The target was a bacterial HEPN domain-containing protein.

Target sequence: MKDKSDIVKAWIRKAENDLINATNSINIKPKPPLDTVCFHAQQCAEKYLKAYLVQCGINFEKTHDLGELVLLAAKVDGDFQEIIDISEKLTDYAVDIRYPLLLEEPTEEEARETIEMAEKIKEFVLSKLPR

Starting nanobody, numbered sequentially along the chain: QVQLQESGGGLVQAGGSLRLSCKASGIFVDFNKMTWYRQAPGKERELVALITDNGFADTVDSVKGRFTISRDNVQNTVYLEMNNLKPEDTAVYYCNARDFALRASYWGQGTQVTVSS

Computed backbone of the complex, before any changes:
């Protein structure tokens, strides 16, 4: 049976794979898949937040809502309020590839912004995890 | 065109209660998430509570045990029950609604809550 530390590391490894996918895909020419870039940026942030909740022993529902995850984390560490706004913005991109006919395509600027938001959430969560 | 209208604000003495409502109207008003924010004078807007279509409902710690968010999907209305109000709860309260399929976010105009000591 894997212990908590192994589960946390597994979540982080998967989150990093999502970040790699986003940062590489935005450079695809001639037309990067911008909706997919945004989705992986959101998945990176989602998995980092879930890694933190696992570390804290907090149960969470099957969800892609980053605000929900941040509110759960904030019960342990109120500093998580600092990332609620970027988490709320990034949450919108959780559903883009599963609802293909109802979304406007993101702009390249929006896609770059989602990567930046994911990196900020990653850095914040890592600052709260033990080393 | 989607419109959110908050109501239920007002002046109340400390220890009192208010119930805020946010009614959504318009075509295709089927939101995945509804959120209450507040903004006090000279401060940044802060999250107060959120409720999702998967049944998650919760508040920030500063109002835990005093505020409760709930939703009536038949009437497309979200409520914020505010009990044991304190002067520090004085703010304009804003309702936000999100439609993930459209990647759309809508804001109400806000309702003032003033808690006197």
């Amino acid at each position: 049976m894997k212990d908590k530390s192994d589960i946390v590391k597994a979540w982080i490894r998967k989150a990093e794979n999502d970040l790699i996918n986003a940062t590489n895909s935005i450079n695809i020419k001639p037309k990067p898949p911008l909706d997919t870039v945004c989705f992986h940026a959101q998945q990176c942030a989602e998995k980092y937040l879930k890694a933190y909740l696992v570390q804290c022993g907090i149960n969470f529902e099957k969800t892609h809502d980053l605000g929900e995850l941040v509110l759960l984390a904030a019960k342990v560490d109120g500093d998580f309020q600092e990332i609620i706004d970027i988490s709320e913005k990034l949450t919108d991109y959780a559903v883009d590839i599963r609802y293909p006919l109802l979304l406007e395509e993101p702009t390249e600027e929006e896609a770059r912004e989602t990567i930046e938001m994911a990196e900020k959430i990653k850095e914040f969560v890592l600052s709260k995890l033990p080393r | 065109q989607v419109q959110l209208q908050e109501s239920g604000g007002g002046l109340v003495q400390a220890g009192g209660s208010l119930r805020l409502s946010c009614k959504a109207s318009g075509i295709f008003v089927d939101f995945n998430k509804m959120t209450w924010y507040r903004q006090a004078p000279g401060k940044e807007r802060e999250l107060v509570a959120l409720i999702t279509d998967n049944g998650f409902a919760d508040t920030v710690d500063s109002v835990k045990g005093r505020f409760t968010i709930s939703r009536d999907n038949v009437q497309n209305t979200v409520y914020l029950e505010m009990n044991n109000l304190k002067p520090e709860d004085t703010a304009v309260y804003y309702c936000n609604a999100r439609d993930f399929a459209l990647r759309a976010s809508y804001w109400g105009q806000g309702t003032q809550v003033t808690v006197s000591s």

All structures, and every gain, loss or lack of change in binding, were computational estimates rather than measurements.

## Round 1: Phe100 to His

Changing Phe100 to His in the nanobody's CDR3 was predicted to strengthen binding greatly. The phenylalanine had rested against the target's Thr91 and Val95. Histidine kept the contact with Thr91, reached target Glu88 and Asp92, and formed a hydrogen bond to Asp92. A compact ring with polar nitrogens probably suited this acidic stretch of helix better than a purely hydrophobic one. The variant became the parent sequence.

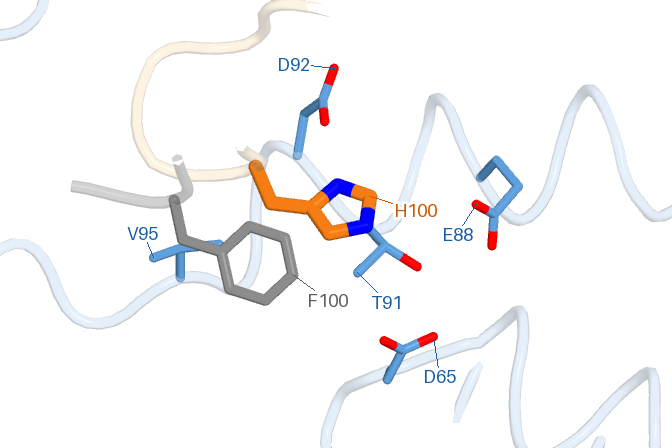
Phe100 to His, with the old side chain in gray, the new one in orange and target residues, including Glu88, Thr91, Asp92 and Val95, in blue. In every panel, a dashed line is a polar contact in that particular model; only those that persist from model to model count as bonds in the text.

## Round 2: Ser105 to Arg

Ser105 to Arg, in CDR3, was predicted to weaken binding. Serine had made no steady contact, whereas arginine formed a salt bridge with target Asp92. However, the nanobody shifted, and its framework Leu47 lost both its packing against target Leu71 and its backbone hydrogen bond to target Gln81. The new charge pair may not have made up for that displacement. The edit was dropped.

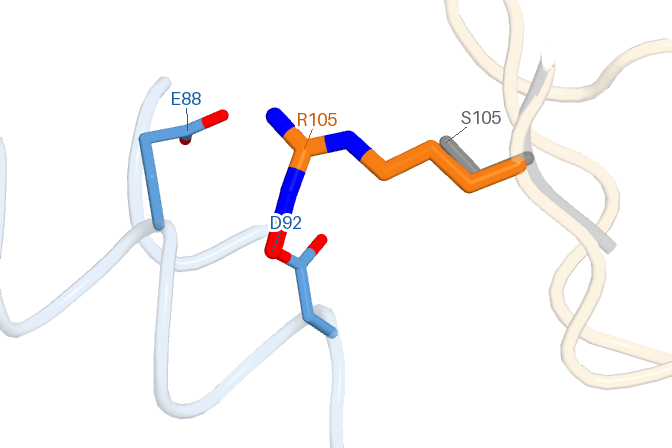
Ser105 to Arg near target Glu88 and Asp92, with the old binder laid onto the new pose.

## Round 3: Thr52 to Ile and Leu102 to Val

Together, Thr52 to Ile in CDR2 and Leu102 to Val in CDR3 were predicted to strengthen binding. Thr52 had only grazed target Asp65 and Glu68. The larger isoleucine settled against Asp65, and nearby binder Asn54 gained a hydrogen bond to Glu68. Valine gave up the old leucine's contact with the target's own Leu102 and just brushed target Leu103. A closer CDR2 fit was a plausible explanation, although neither edit was tested alone. Both were carried forward.

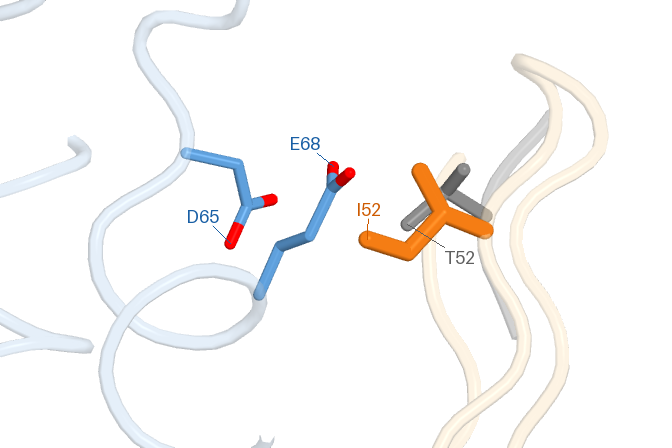
Thr52 to Ile beside target Asp65 and Glu68.

## Round 4: Phe56 to Ile and Asp58 to Leu

The CDR2 edits Phe56 to Ile and Asp58 to Leu were predicted to weaken binding sharply. Phe56 had lain against target Glu68 and Leu72, while Asp58 had touched target Leu71 and formed a salt bridge with Lys75. In a shifted pose, isoleucine met Leu71 and Lys75, and leucine met Leu71 and Gln81. Aliphatic side chains apparently could not reproduce the fit of the broad ring and short carboxylate, though the edits' separate effects were unresolved. Neither was kept.

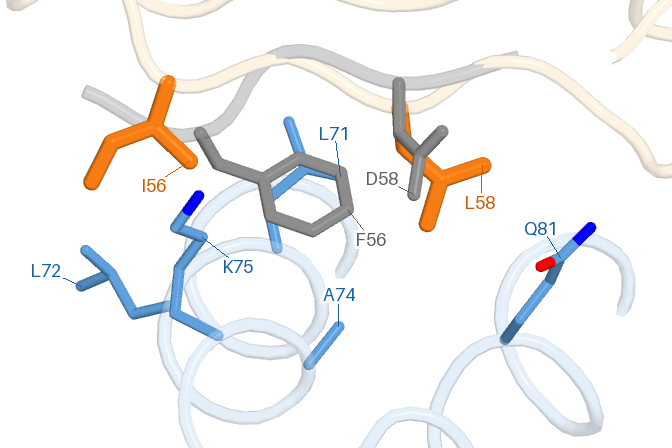
Phe56 to Ile and Asp58 to Leu near target Leu71, Leu72, Lys75 and Gln81, with the old binder laid onto the new pose.

## Round 5: Ala101 to Leu and Val102 to Tyr

With Ala101 to Leu and Val102 to Tyr in CDR3, binding was predicted to weaken. Both original residues had only skimmed target Leu103. The new leucine leaned on target Val95 and Tyr99, while the tyrosine made slight contact with target Leu102. The added hydrophobic contact looked favorable, so the contacts did not explain the outcome. The parent sequence stayed as it was.

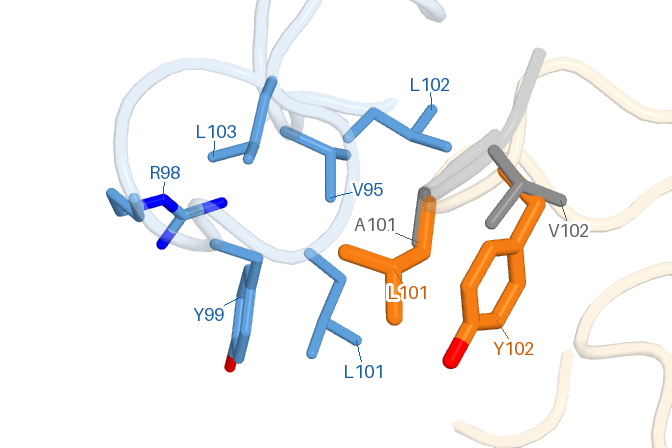
Ala101 to Leu and Val102 to Tyr near target Val95, Tyr99, Leu102 and Leu103.

## Round 6: Lys33 to Gln and Phe56 to Trp

Combining Lys33 to Gln in CDR1 with Phe56 to Trp in CDR2 was predicted to weaken binding severely. In the parent sequence, Lys33 had formed salt bridges with target Asp65 and Glu88, and Phe56 had covered target Glu68 and Leu72. The variant could not be placed reliably on the target, leaving no new contacts to interpret. Lost charge, added ring bulk or both could have been responsible. The pair was discarded.

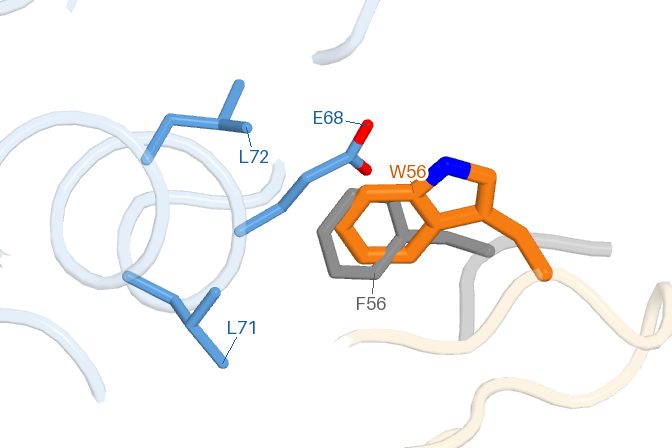
Phe56 to Trp near target Glu68, Leu71 and Leu72, with the variant laid onto the earlier design's pose.

## Round 7: Asn32 to Asp

Asn32 to Asp, in CDR1, was predicted to weaken binding substantially. Neither residue made steady contact with the target, so there was no direct explanation. Elsewhere, the backbone hydrogen bonds from binder Leu47 to target Gln81 and from binder Thr59 to target Lys75 disappeared. A negative charge beside Lys33 may have disturbed how the nanobody sat on this acidic surface. Asn32 was retained.

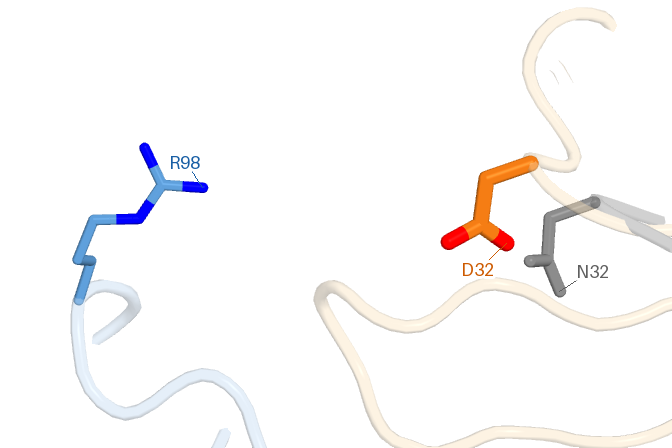
Asn32 to Asp, shown with target Arg98.

## Round 8: Lys33 to Ser

The single CDR1 edit Lys33 to Ser was predicted to weaken binding severely. Serine had neither the reach nor the charge to link target Asp65 and Glu88, and no dependable pose emerged. Since the glutamine variant in round 6 had also lacked one, the long, positively charged lysine appeared to anchor the interface. It stayed in the parent sequence.

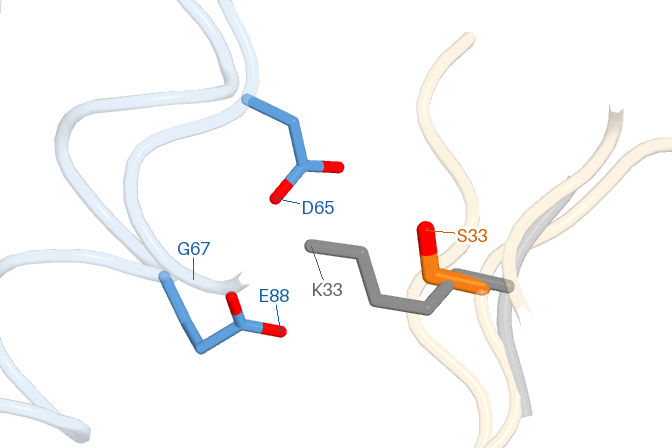
Lys33 to Ser near target Asp65, Gly67 and Glu88, with the variant laid onto the earlier design's pose.

## Round 9: Val29 to Phe

Changing Val29 to Phe in CDR1 was predicted to weaken binding considerably. Neither side chain engaged the target, yet binder Leu47 lost its hold on target Leu71 and Gln81 and moved against Glu88. The larger ring may have reshaped CDR1 and acted indirectly, but the contacts did not establish a cause. The edit was not kept.

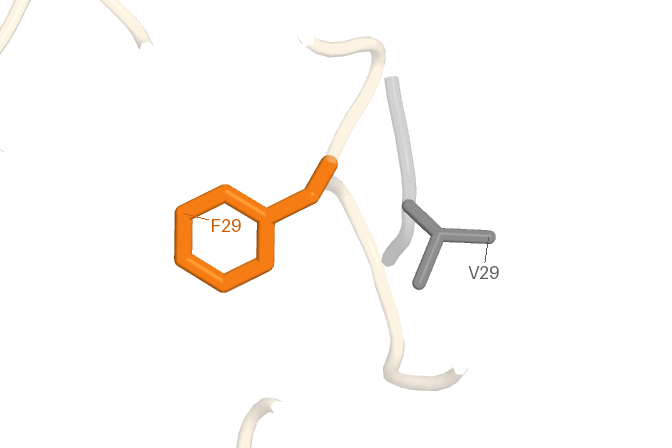
Val29 to Phe, with the old binder laid onto the new pose and no target residue close enough to be drawn.

## Round 10: Val102 to Tyr

On its own, Val102 to Tyr was predicted to leave binding essentially unchanged. Where valine had brushed target Leu103, tyrosine rested against target Leu102, and binder His100 regained packing against target Asp92. This CDR3 position therefore seemed tolerant of size, which pointed to Ala101 to Leu, alone or in combination, as the liability in round 5. The parent sequence kept valine.

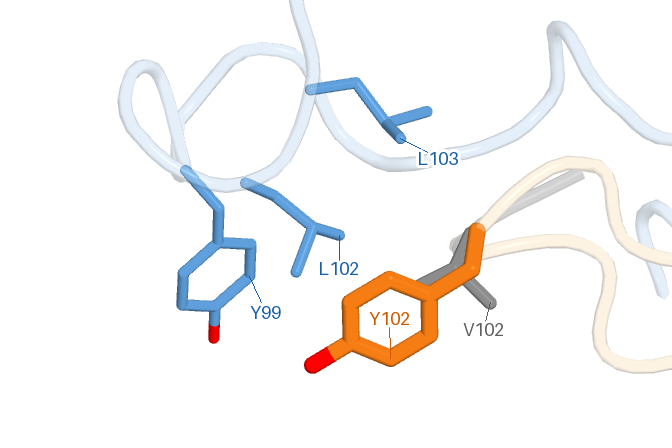
Val102 to Tyr near target Tyr99, Leu102 and Leu103.

## Round 11: His100 to Phe

Reverting His100 to Phe was predicted to weaken binding greatly. Histidine had touched target Glu88 and Thr91 and hydrogen-bonded to Asp92, but phenylalanine found no steady partner, and the pose shifted. This mirrored round 1 and supported the idea that the ring's polar nitrogens mattered. His100 remained.

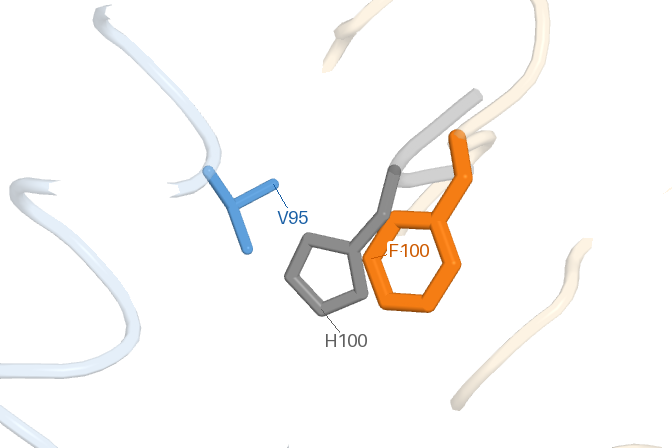
His100 to Phe near target Val95, with the old binder laid onto the new pose.

## Round 12: Asp58 to Glu

Asp58 to Glu, in CDR2, was predicted to weaken binding markedly. Glutamate preserved both the contact with target Leu71 and the salt bridge with target Lys75. However, binder Leu47 lost its packing on Leu71, and the backbone hydrogen bonds from binder Leu47 and Thr59 vanished. The extra methylene probably upset the spacing, suggesting that length mattered here as well as charge. The edit was set aside.

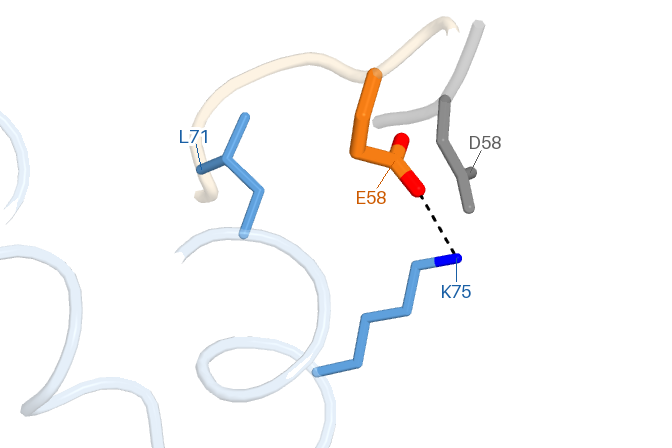
Asp58 to Glu beside target Leu71 and Lys75.

## Round 13: Asp99 to Asn

Asp99 to Asn, in CDR3, was predicted to strengthen binding. Neither residue made steady contact with the target, and no contacts changed elsewhere, so they offered no explanation. Asparagine may have helped by removing a negative charge near an acidic surface while preserving aspartate's shape and polarity within the loop. This variant became the parent sequence.

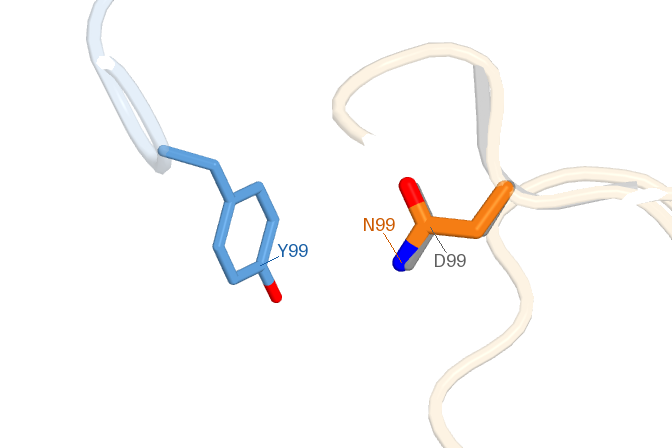
Asp99 to Asn, shown with target Tyr99.

## Round 14: Arg98 to Ser

The CDR3 edit Arg98 to Ser was predicted to weaken binding sharply. Arginine had lain along target Glu88 and formed salt bridges with Glu88 and Asp92, whereas serine reached nothing consistently. Framework Arg45 also lost its salt bridge with target Asp85. Like Lys33, this position appeared to need a long, positive side chain facing the target's carboxylates. Arg98 was retained.

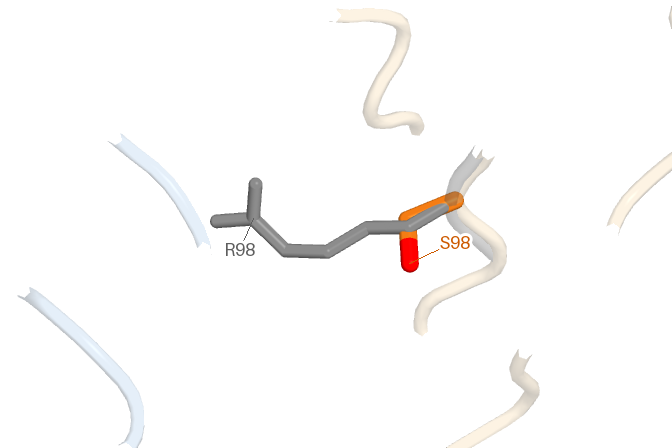
Arg98 to Ser, with the old binder laid onto the new pose and no target residue close enough to be drawn.

## Round 15: Ala101 to Asn

With Ala101 to Asn in CDR3, binding was predicted to weaken substantially. A glancing contact with target Leu103 gave way to an equally light one with target Val95, while binder Arg45 and Leu47 lost their respective contacts with target Asp85 and Leu71. Taken with round 5, this suggested that a small residue suited the loop better than a larger one, whether polar or hydrophobic. Alanine stayed.

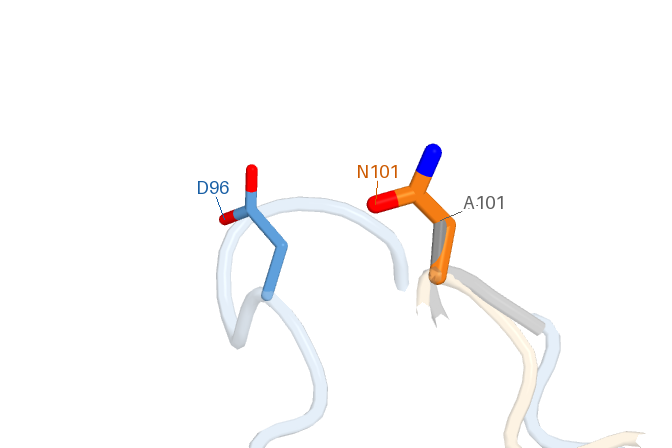
Ala101 to Asn near target Asp96, with the old binder laid onto the new pose.

## Round 16: His100 to Ala and Ala101 to His

Swapping neighbors in CDR3, His100 to Ala and Ala101 to His, was predicted to weaken binding greatly. The hydrogen bond to target Asp92 and the contacts with Glu88 and Thr91 were lost. Ala100 only grazed target Val95, and His101 only grazed target Val95 and Leu101. Histidine apparently could not serve the same role one position along, although the added bulk at 101 may also have contributed. Neither edit was carried forward.

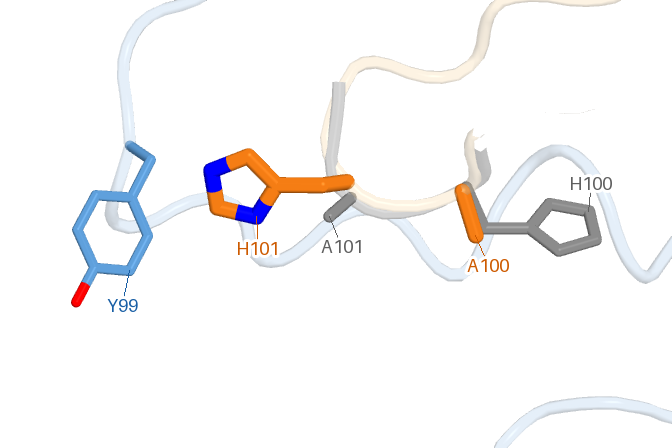
His100 to Ala and Ala101 to His near target Tyr99, with the old binder laid onto the new pose.

## Round 17: Thr59 to Val and Asn99 to Val

Thr59 to Val in CDR2, paired with Asn99 to Val in CDR3, was predicted to weaken binding considerably. Position 59 kept its backbone hydrogen bond to target Lys75, and position 99 still had no steady contact. Binder Phe56 lost target Leu71, and binder His100 traded target Thr91 for Val95. The cause was unclear, but either valine might have removed polar interactions that shaped its loop. Both edits were dropped.

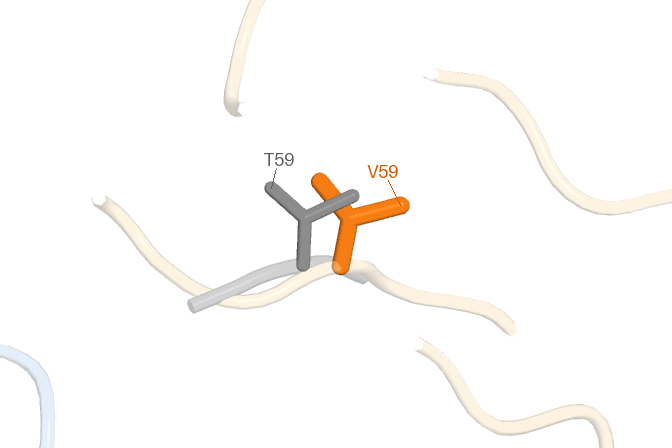
Thr59 to Val, with no target residue close enough to be drawn.

## Round 18: His100 to Tyr

His100 to Tyr was predicted to weaken binding sharply. Tyrosine hydrogen-bonded to target Asp65 and rested on Val95, giving up histidine's contacts with Glu88, Thr91 and Asp92. Binder Arg45 also lost its salt bridge with target Asp85. A ring that could donate a hydrogen bond was apparently not enough, and histidine's size and geometry probably mattered too. The parent sequence was unchanged.

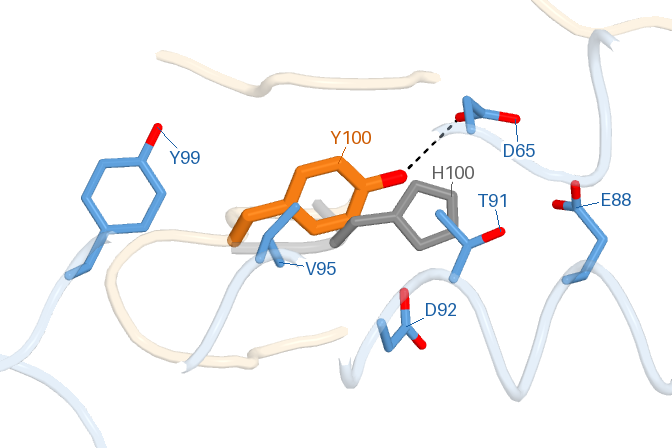
His100 to Tyr among target Asp65, Glu88, Thr91, Asp92, Val95 and Tyr99.

## What the predictions favored

The best design came from round 13 and carried Thr52 to Ile, Asp99 to Asn, Phe100 to His and Leu102 to Val. It had a confidently modelled interface and was predicted to bind much more strongly than the starting nanobody.

Final sequence: QVQLQESGGGLVQAGGSLRLSCKASGIFVDFNKMTWYRQAPGKERELVALIIDNGFADTVDSVKGRFTISRDNVQNTVYLEMNNLKPEDTAVYYCNARNHAVRASYWGQGTQVTVSS

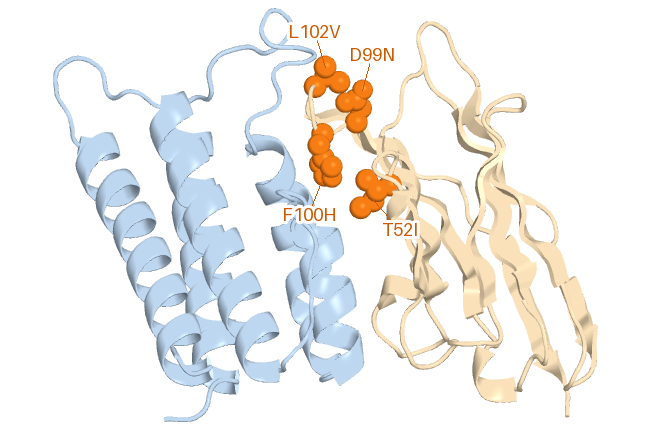
The whole final complex, with the target in pale blue, the binder in pale orange and side chains that differ from the start as orange spheres.

The predictions favored long, positive side chains facing the target's acidic residues: binder Lys33 between Asp65 and Glu88, and binder Arg98 against Glu88 and Asp92. Beside them, histidine at position 100 supplied a compact polar ring bonded to Asp92, which neither phenylalanine nor tyrosine matched. Binder Arg45 paired with target Asp85 and binder Arg103 lay against target Asp92, Tyr93 and Leu103, though neither was edited.

The hydrophobic patch around target Leu71, Leu72 and Ile84 was covered by binder Leu47, Leu50 and Phe56. At its edge, the predictions preferred a short aspartate at position 58 opposite target Lys75, alongside backbone hydrogen bonds from binder Leu47 and Thr59. They also favored Ile52 and Val102 as a pair, asparagine at 99 and a small residue at 101, while position 102 tolerated tyrosine.

The edits to avoid, by these predictions, were those that removed the positive anchors, replaced His100, lengthened Asp58, enlarged Val29 or Ala101, or put a negative charge at position 32. Even a new salt bridge, as with Arg105, was not favored when it came with a shifted pose and the loss of existing framework contacts.